# Fitting a nanobody to bacterial DNA polymerase beta

A tyrosine, the first of an adjacent pair on a strand near the end of the chain, is the landmark of this site on bacterial DNA polymerase beta. Beside that strand lies a helix bearing both charged and nonpolar side chains.

Target sequence: MKEFDTTNNKILDELVRRILKVVKPKRLILFGSAARGEMNSESDLDILVVMPDGIHRRRTAQTIYRSLTGLGMAKDIIVVTETDVKEHGANTSLVLYPALREGKELYYATG

Starting nanobody: QVQLQESGGGLVQAGGSLRLSCAASGNIFSYNPMGWYRQAPGKEREFVAAIFISTLTEYADSVKGRFTISRDNAKNTVYLQMNSLKPEDTAVYYCASGGPRYWGQGTQVTVSS

Modelled complex:
């Protein structure tokens, strides 16, 4: 239990460091099974990346995926903007809703 | 739910040092962001320092080089070492967690001339 959580922390630490090297997000949010403490070796890391408005979401996601090459765990990276969160964050039909309610903040911009 | 309790505040002379502690309890993980904010009378609460997963840290420009945030995950405790204190550092200091989402009750720091 504790040993598995320690290994996941190292993977999450490296993931955050790599993402921050290539983009300047407003928030990084872990959601899904990992955020609920239900991770196993077959689980994906579900990461919501909240970016400033004006970025290209798909291109940003591709940049992030490339930076995570070789991390050793499956990743699902969802890039949204601050306006996306404001306009759609309460919509229960979107993946954004459970990520914002149940997710664990890994990073937030301080400025 | 996360509960936060600050301690270590007090009165100190300018140029002095003080270490604040924040004990966290409840449903907390070692990768939860923890941080310190402060609020002087009549001013808005402002960011001071944050520590993220592992040892990734961020500081307000006004405290860089003087303040150090650290955490002890075994104790679920976050520290703010404050050196070279100035009267303008006088404020209530709040511990915060989760983006921040949870706040402590605050501890008073008073720096006299």
């Amino acid at each position: 239990m504790k040993e598995f959580d320690t290994t996941n922390n190292k993977i999450l630490d490296e993931l955050v460091r790599r993402i921050l090297k290539v983009v300047k997000p407003k928030r990084l949010i872990l959601f899904g099974s990992a955020a609920r403490g239900e991770m196993n070796s077959e689980s994906d890391l579900d990461i919501l990346v909240v970016m400033p408005d004006g970025i290209h979401r798909r291109r940003t996601a591709q940049t992030i995926y490339r930076s995570l090459t070789g991390l050793g765990m499956a990743k699902d990276i969802i890039v949204v903007t601050e306006t996306d969160v404001k306009e759609h964050g309460a919509n229960t039909s979107l993946v954004l809703y459970p990520a914002l309610r149940e997710g664990k903040e890994l990073y937030y911009a301080t400025g | 739910q996360v509960q936060l309790q600050e301690s270590g505040g007090g009165l100190v002379q300018a140029g002095g040092s003080l270490r604040l502690s924040c004990a966290a309890s409840g449903n907390i993980f070692s990768y939860n962001p923890m941080g310190w904010y402060r609020q002087a009378p009549g001013k808005e609460r402002e960011f001071v320092a944050a520590i993220f997963i592992s040892t990734l840290t961020e500081y307000a420009d006004s405290v860089k080089g003087r303040f150090t945030i650290s955490r002890d995950n075994a104790k679920n405790t976050v520290y703010l070492q404050m050196n070279s204190l100035k009267p303008e550092d006088t404020a209530v200091y709040y511990c915060a967690s989760g983006g921040p989402r949870y706040w402590g009750q605050g501890t008073q720091v008073t720096v006299s001339s």

Residues are numbered sequentially along each chain, not by an antibody scheme. All structures and binding effects here are computed, with a model scoring each interface, and none is measured.

The nanobody's binding loops are CDR1, CDR2 and CDR3. At the start, the first two reach both helix and strand, while CDR3 rests against target Tyr108. Each mutant is made from the working design, the best so far, and compared with it.

## The loops beside the target's tyrosines

Problem: What does Gly99→Ala do in CDR3?

Solution: It ranks worse and is dropped. The binder's glycine only grazes target Glu105 and Tyr108, and the alanine mutant has no reliable predicted placement. The loop may need glycine's flexibility, or lack room for a methyl group.

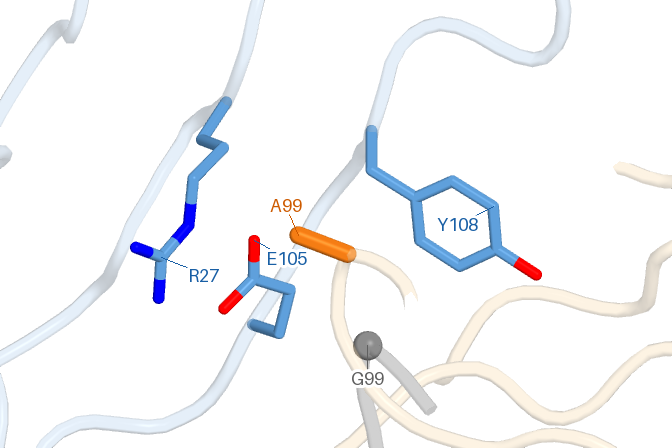
Gly99→Ala near target Arg27, Glu105 and Tyr108, with the old side chain in gray, the new one in orange and target residues in blue. Here and below, any dashes link polar atoms that lie close in one sampled model; only those that persist from model to model count as bonds in the text.

Problem: How does Leu56→Gly in CDR2 fare?

Solution: The predicted effect is strongly negative, so leucine stays. It rests against target Tyr107, and without it the complex cannot be modelled with confidence. Glycine removes a nonpolar contact and loosens the backbone, and either could contribute.

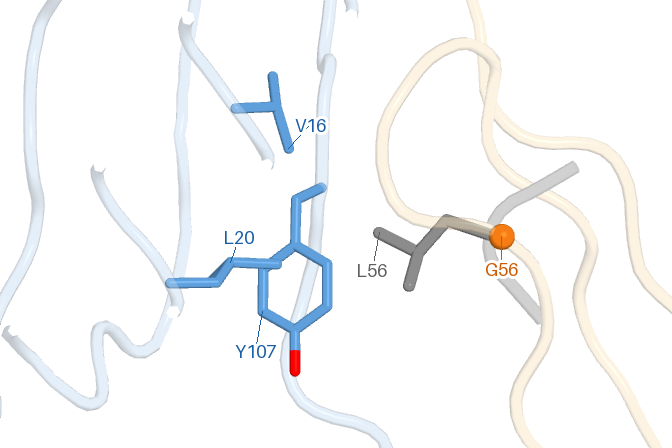
Leu56→Gly, overlaid on the earlier design's pose, with target Val16, Leu20 and Tyr107.

Problem: What follows from Ile53→Thr, also in CDR2?

Solution: This mutant is inferior by the score and is set aside. Isoleucine lies against Leu12 and Asp13 of the target helix, whereas threonine leaves the binder's position uncertain. Both side chains branch at the beta carbon, so the likely problem is a hydroxyl where nonpolar packing is preferred.

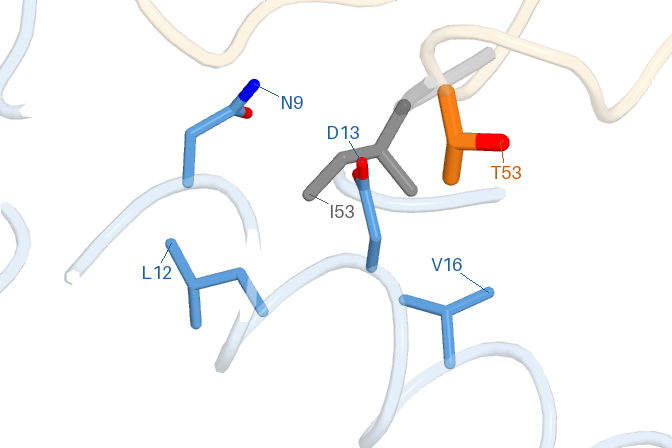
Ile53→Thr beside target Asn9, Leu12, Asp13 and Val16.

Problem: How does Gly98→Tyr in CDR3 compare with the working design?

Solution: It ranks far worse and is not kept. Glycine just brushes target Glu105, and no dependable complex emerges with tyrosine. A large ring may crowd this edge of the interface or distort the loop.

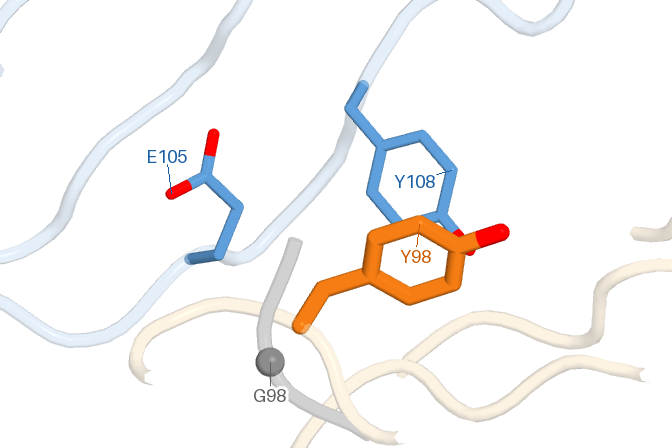
Gly98→Tyr, overlaid on the earlier design's pose, with target Glu105 and Tyr108.

## CDR1 and the target's Lys104

Problem: What is the effect of Phe29→Tyr in CDR1?

Solution: The predicted effect is strongly positive, and Tyr29 enters the working design. Either ring lies against target Lys104, while elsewhere binder Glu58 loses its packing against target Thr110. These contacts do not explain the gain, although the added hydroxyl could allow hydrogen bonding without sacrificing the ring.

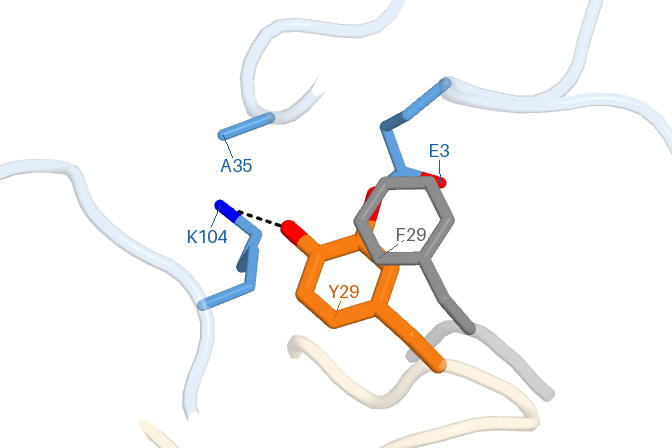
Phe29→Tyr with target Glu3, Ala35 and Lys104.

Problem: What happens with Tyr31→Pro in the same loop?

Solution: The mutant is far inferior by the score, so Tyr31 remains. The tyrosine nestles against target Leu30, Lys104 and Leu106, whereas proline meets target Thr6 instead. Binder Ser30 also loses its hydrogen bond to target Asn9, and binder Pro100 its packing against target Tyr108. Removing the ring and constraining the backbone seems to disturb the interface well beyond one residue.

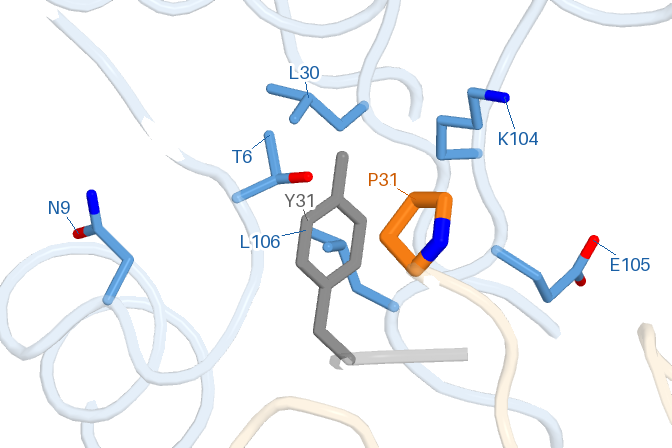
Tyr31→Pro among target Thr6, Asn9, Leu30, Lys104, Glu105 and Leu106.

Problem: Where does Tyr29→Arg in CDR1 rank?

Solution: It ranks far worse, and tyrosine is retained. The ring's contact with target Lys104 gives way to a complex too uncertain to interpret. An aromatic face can lie along lysine's hydrocarbon stem, while arginine probably brings like charges together.

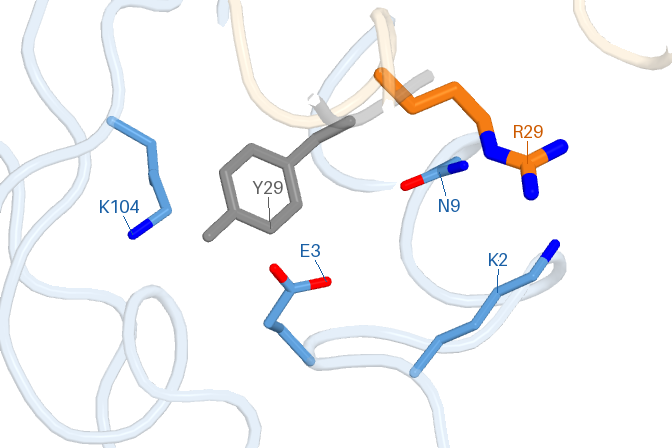
Tyr29→Arg, overlaid on the earlier design's pose, with target Lys2, Glu3, Asn9 and Lys104.

## The target helix and the CDR3 edge

Problem: What does Ile53→Val do in CDR2?

Solution: It ranks better and is carried forward. In the working design, isoleucine contacts target Leu12, Asp13 and Val16; valine keeps Leu12 and Asp13 and exchanges Val16 for Asn9. Binder Ser54 and Thr55 gain backbone hydrogen bonds to target Asp13, and Thr55 also bonds to target Arg17. A smaller side chain may let the loop settle closer to the helix. Valine is nearly the shape of threonine, which supports polarity as the trouble with that earlier mutant.

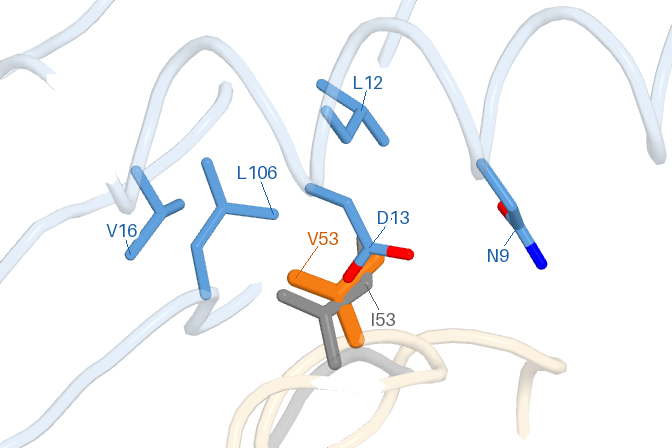
Ile53→Val with target Asn9, Leu12, Asp13, Val16 and Leu106.

Problem: How does the design respond to Gly98→Asn in CDR3?

Solution: The predicted effect is negative, so glycine stays. It has no persistent target contact in this design, and asparagine only skims target Tyr108. The contacts say little about the loss, which may arise from the loop's shape.

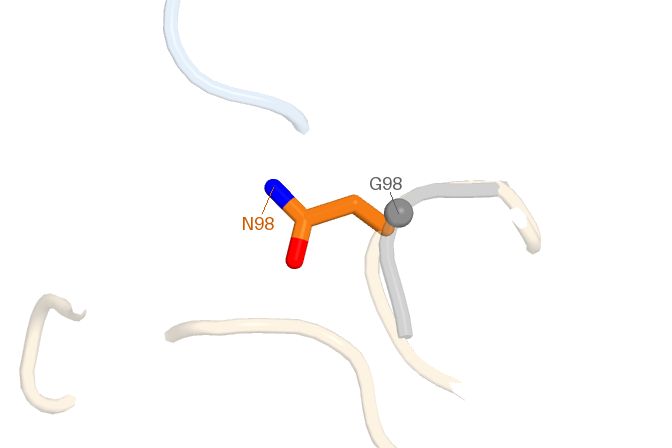
Gly98→Asn, with no target residue close enough to be drawn.

Problem: What comes of Leu56→Ile in CDR2?

Solution: Superior by the score, this mutant becomes the working design. Leucine by now makes only glancing contact with target Asp13, Val16, Arg17, Leu20 and Tyr107. Isoleucine sits firmly against Asp13, Val16 and Arg17 of the target helix, although binder Ser54 loses a hydrogen bond to Asp13. Branching nearer the backbone appears to suit this surface well enough to offset that loss.

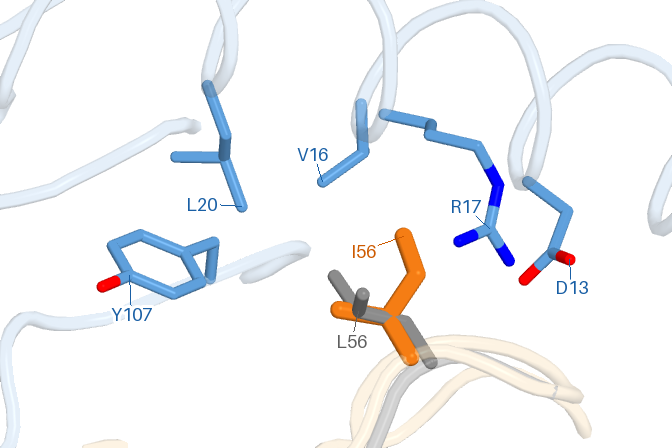
Leu56→Ile beside target Asp13, Val16, Arg17, Leu20 and Tyr107.

## The target strands and their surroundings

Problem: How does Tyr31→Ile in CDR1 fare?

Solution: It ranks far worse and is discarded. Tyrosine spans target Leu12, Leu30, Lys104 and Leu106, but with isoleucine the binder finds no convincing placement. Together with the proline result, this suggests that the leucine-rich patch needs a ring's reach and flat face as well as nonpolar character.

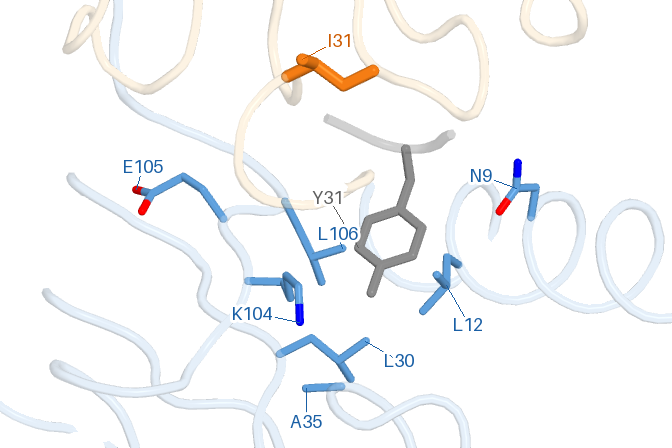
Tyr31→Ile, overlaid on the earlier design's pose, with target residues including Leu12, Leu30, Lys104 and Leu106.

Problem: What is the effect of Glu58→Asp in CDR2?

Solution: The ranking is about the same, and the working design keeps Glu58. Glutamate hydrogen-bonds to target Tyr107 and Thr110 and also leans on that tyrosine. The shorter aspartate retains only the bond to Thr110, so this position's contacts with Tyr107 appear dispensable.

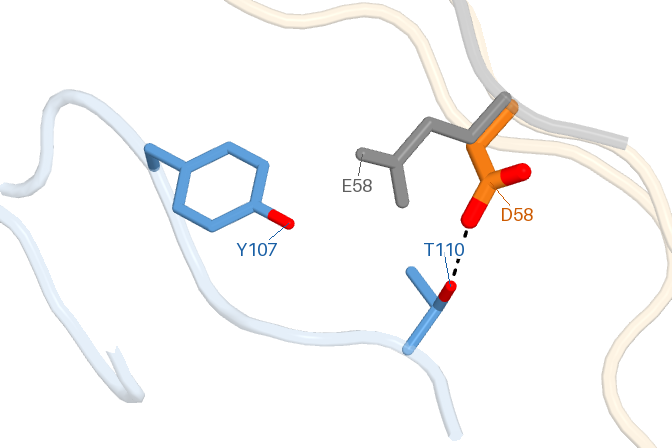
Glu58→Asp with target Tyr107 and Thr110.

Problem: Where does Ser30→Arg in CDR1 rank?

Solution: By the score it is inferior, so serine remains. Serine hydrogen-bonds to target Asn9, while arginine merely brushes target Asp5 and Asn9. Binder Tyr31 picks up a hydrogen bond to Asn9 but loses its packing against target Leu30, Lys104 and Leu106. The long side chain may therefore do its harm partly by displacing its neighbour.

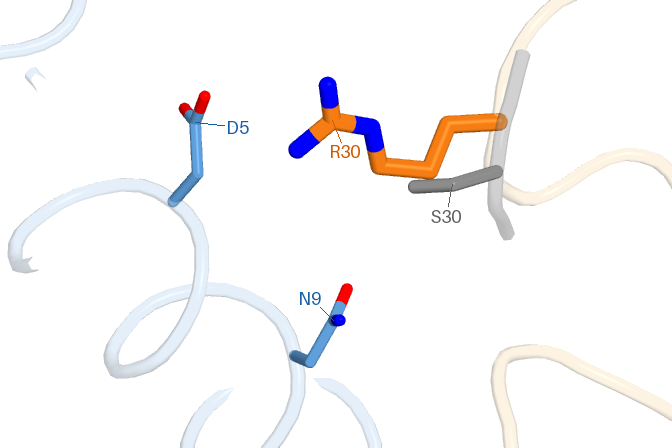
Ser30→Arg near target Asp5 and Asn9.

Problem: What follows from Asn32→Ser in CDR1?

Solution: The predicted effect is roughly neutral, and Asn32 is kept. Neither side chain holds a lasting contact with the target, which probably explains why one small polar residue can replace another here.

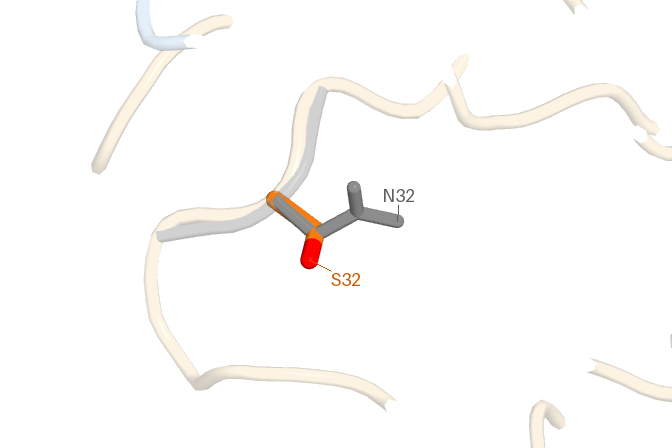
Asn32→Ser, with no target residue near enough to appear.

Problem: What does Gly98→Asn do in CDR3 now that the binder carries Ile56?

Solution: It ranks about level with the working design and is not adopted. Neither residue engages the target steadily. The same mutation ranks worse with binder Leu56, and the contacts do not explain the difference, so that penalty should not be treated as a general rule.

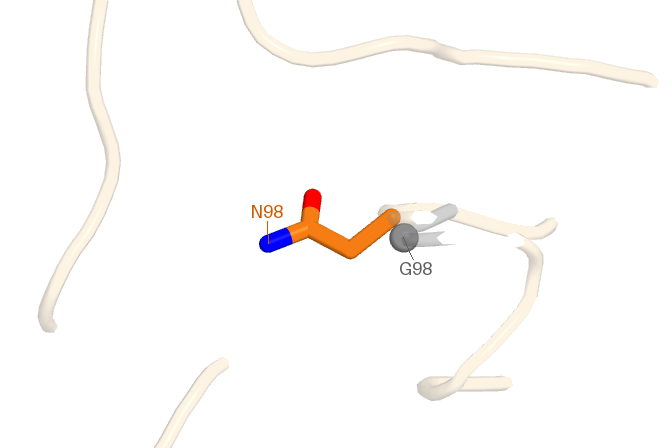
Gly98→Asn, with no target residue within drawing range.

Problem: How does Ala50→Leu in CDR2 compare?

Solution: The predicted effect is strongly negative, and alanine stays. It lightly touches target Thr110, and the leucine mutant cannot be placed reliably. A light contact need not mean spare room: leucine may collide with the target or push neighbouring binder side chains aside.

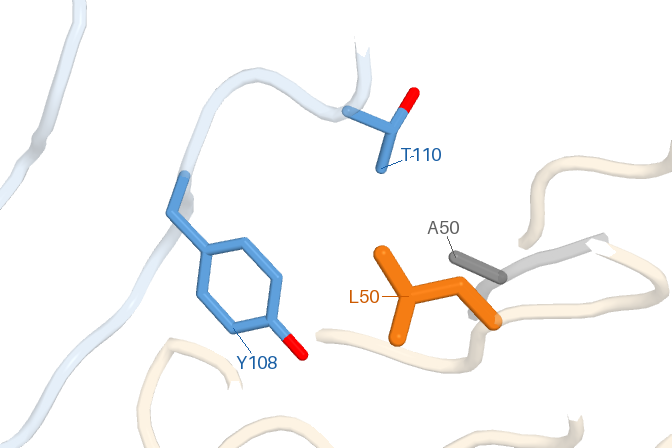
Ala50→Leu beside target Tyr108 and Thr110.

## The whole interface

The best design combines Phe29→Tyr + Ile53→Val + Leu56→Ile and ranks far better than the starting nanobody. Its interface is predicted with confidence.

Final sequence: QVQLQESGGGLVQAGGSLRLSCAASGNIYSYNPMGWYRQAPGKEREFVAAIFVSTITEYADSVKGRFTISRDNAKNTVYLQMNSLKPEDTAVYYCASGGPRYWGQGTQVTVSS

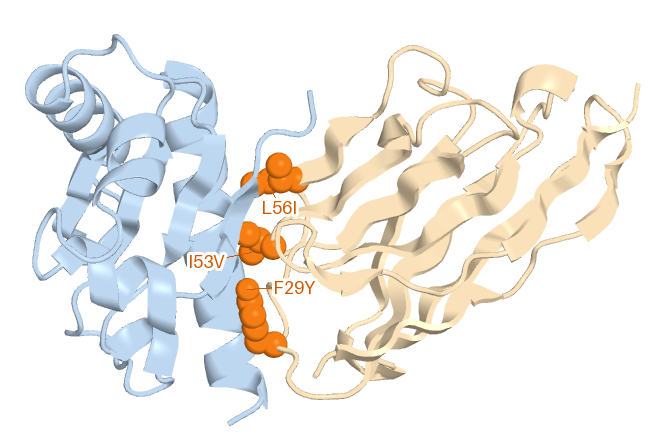
The final complex, with the target in pale blue, the binder in pale orange and the changed side chains Tyr29, Val53 and Ile56 as orange spheres.

On the target's strands, the predictions favor aromatic side chains from CDR1. Binder Tyr31 covers target Leu30, Lys104 and Leu106, along with Leu12 of the helix. Binder Tyr29 lies against target Lys104 and, in the final model, hydrogen-bonds to the backbone of target Glu105, a possible reason for its advantage over phenylalanine. Between the rings, small, polar Ser30 bonds to target Asn9.

Against the helix, the predictions favor nonpolar, beta-branched residues: valine at binder position 53 and isoleucine at 56. These flank Ser54 and Thr55, which together supply hydrogen bonds to target Asp13 and Arg17. Binder Pro33, Phe47, Phe52 and Pro100 complete the packing along the target stretch from Glu105 to Thr110, though no mutant tests them. Either acidic residue serves at binder position 58, and either asparagine or serine at 32.

The predictions also favor keeping the binder small at Ala50, Gly98 and Gly99. They argue against arginine at 29 or 30, loss of the ring at 31, polar threonine at 53 and removal of the side chain at 56.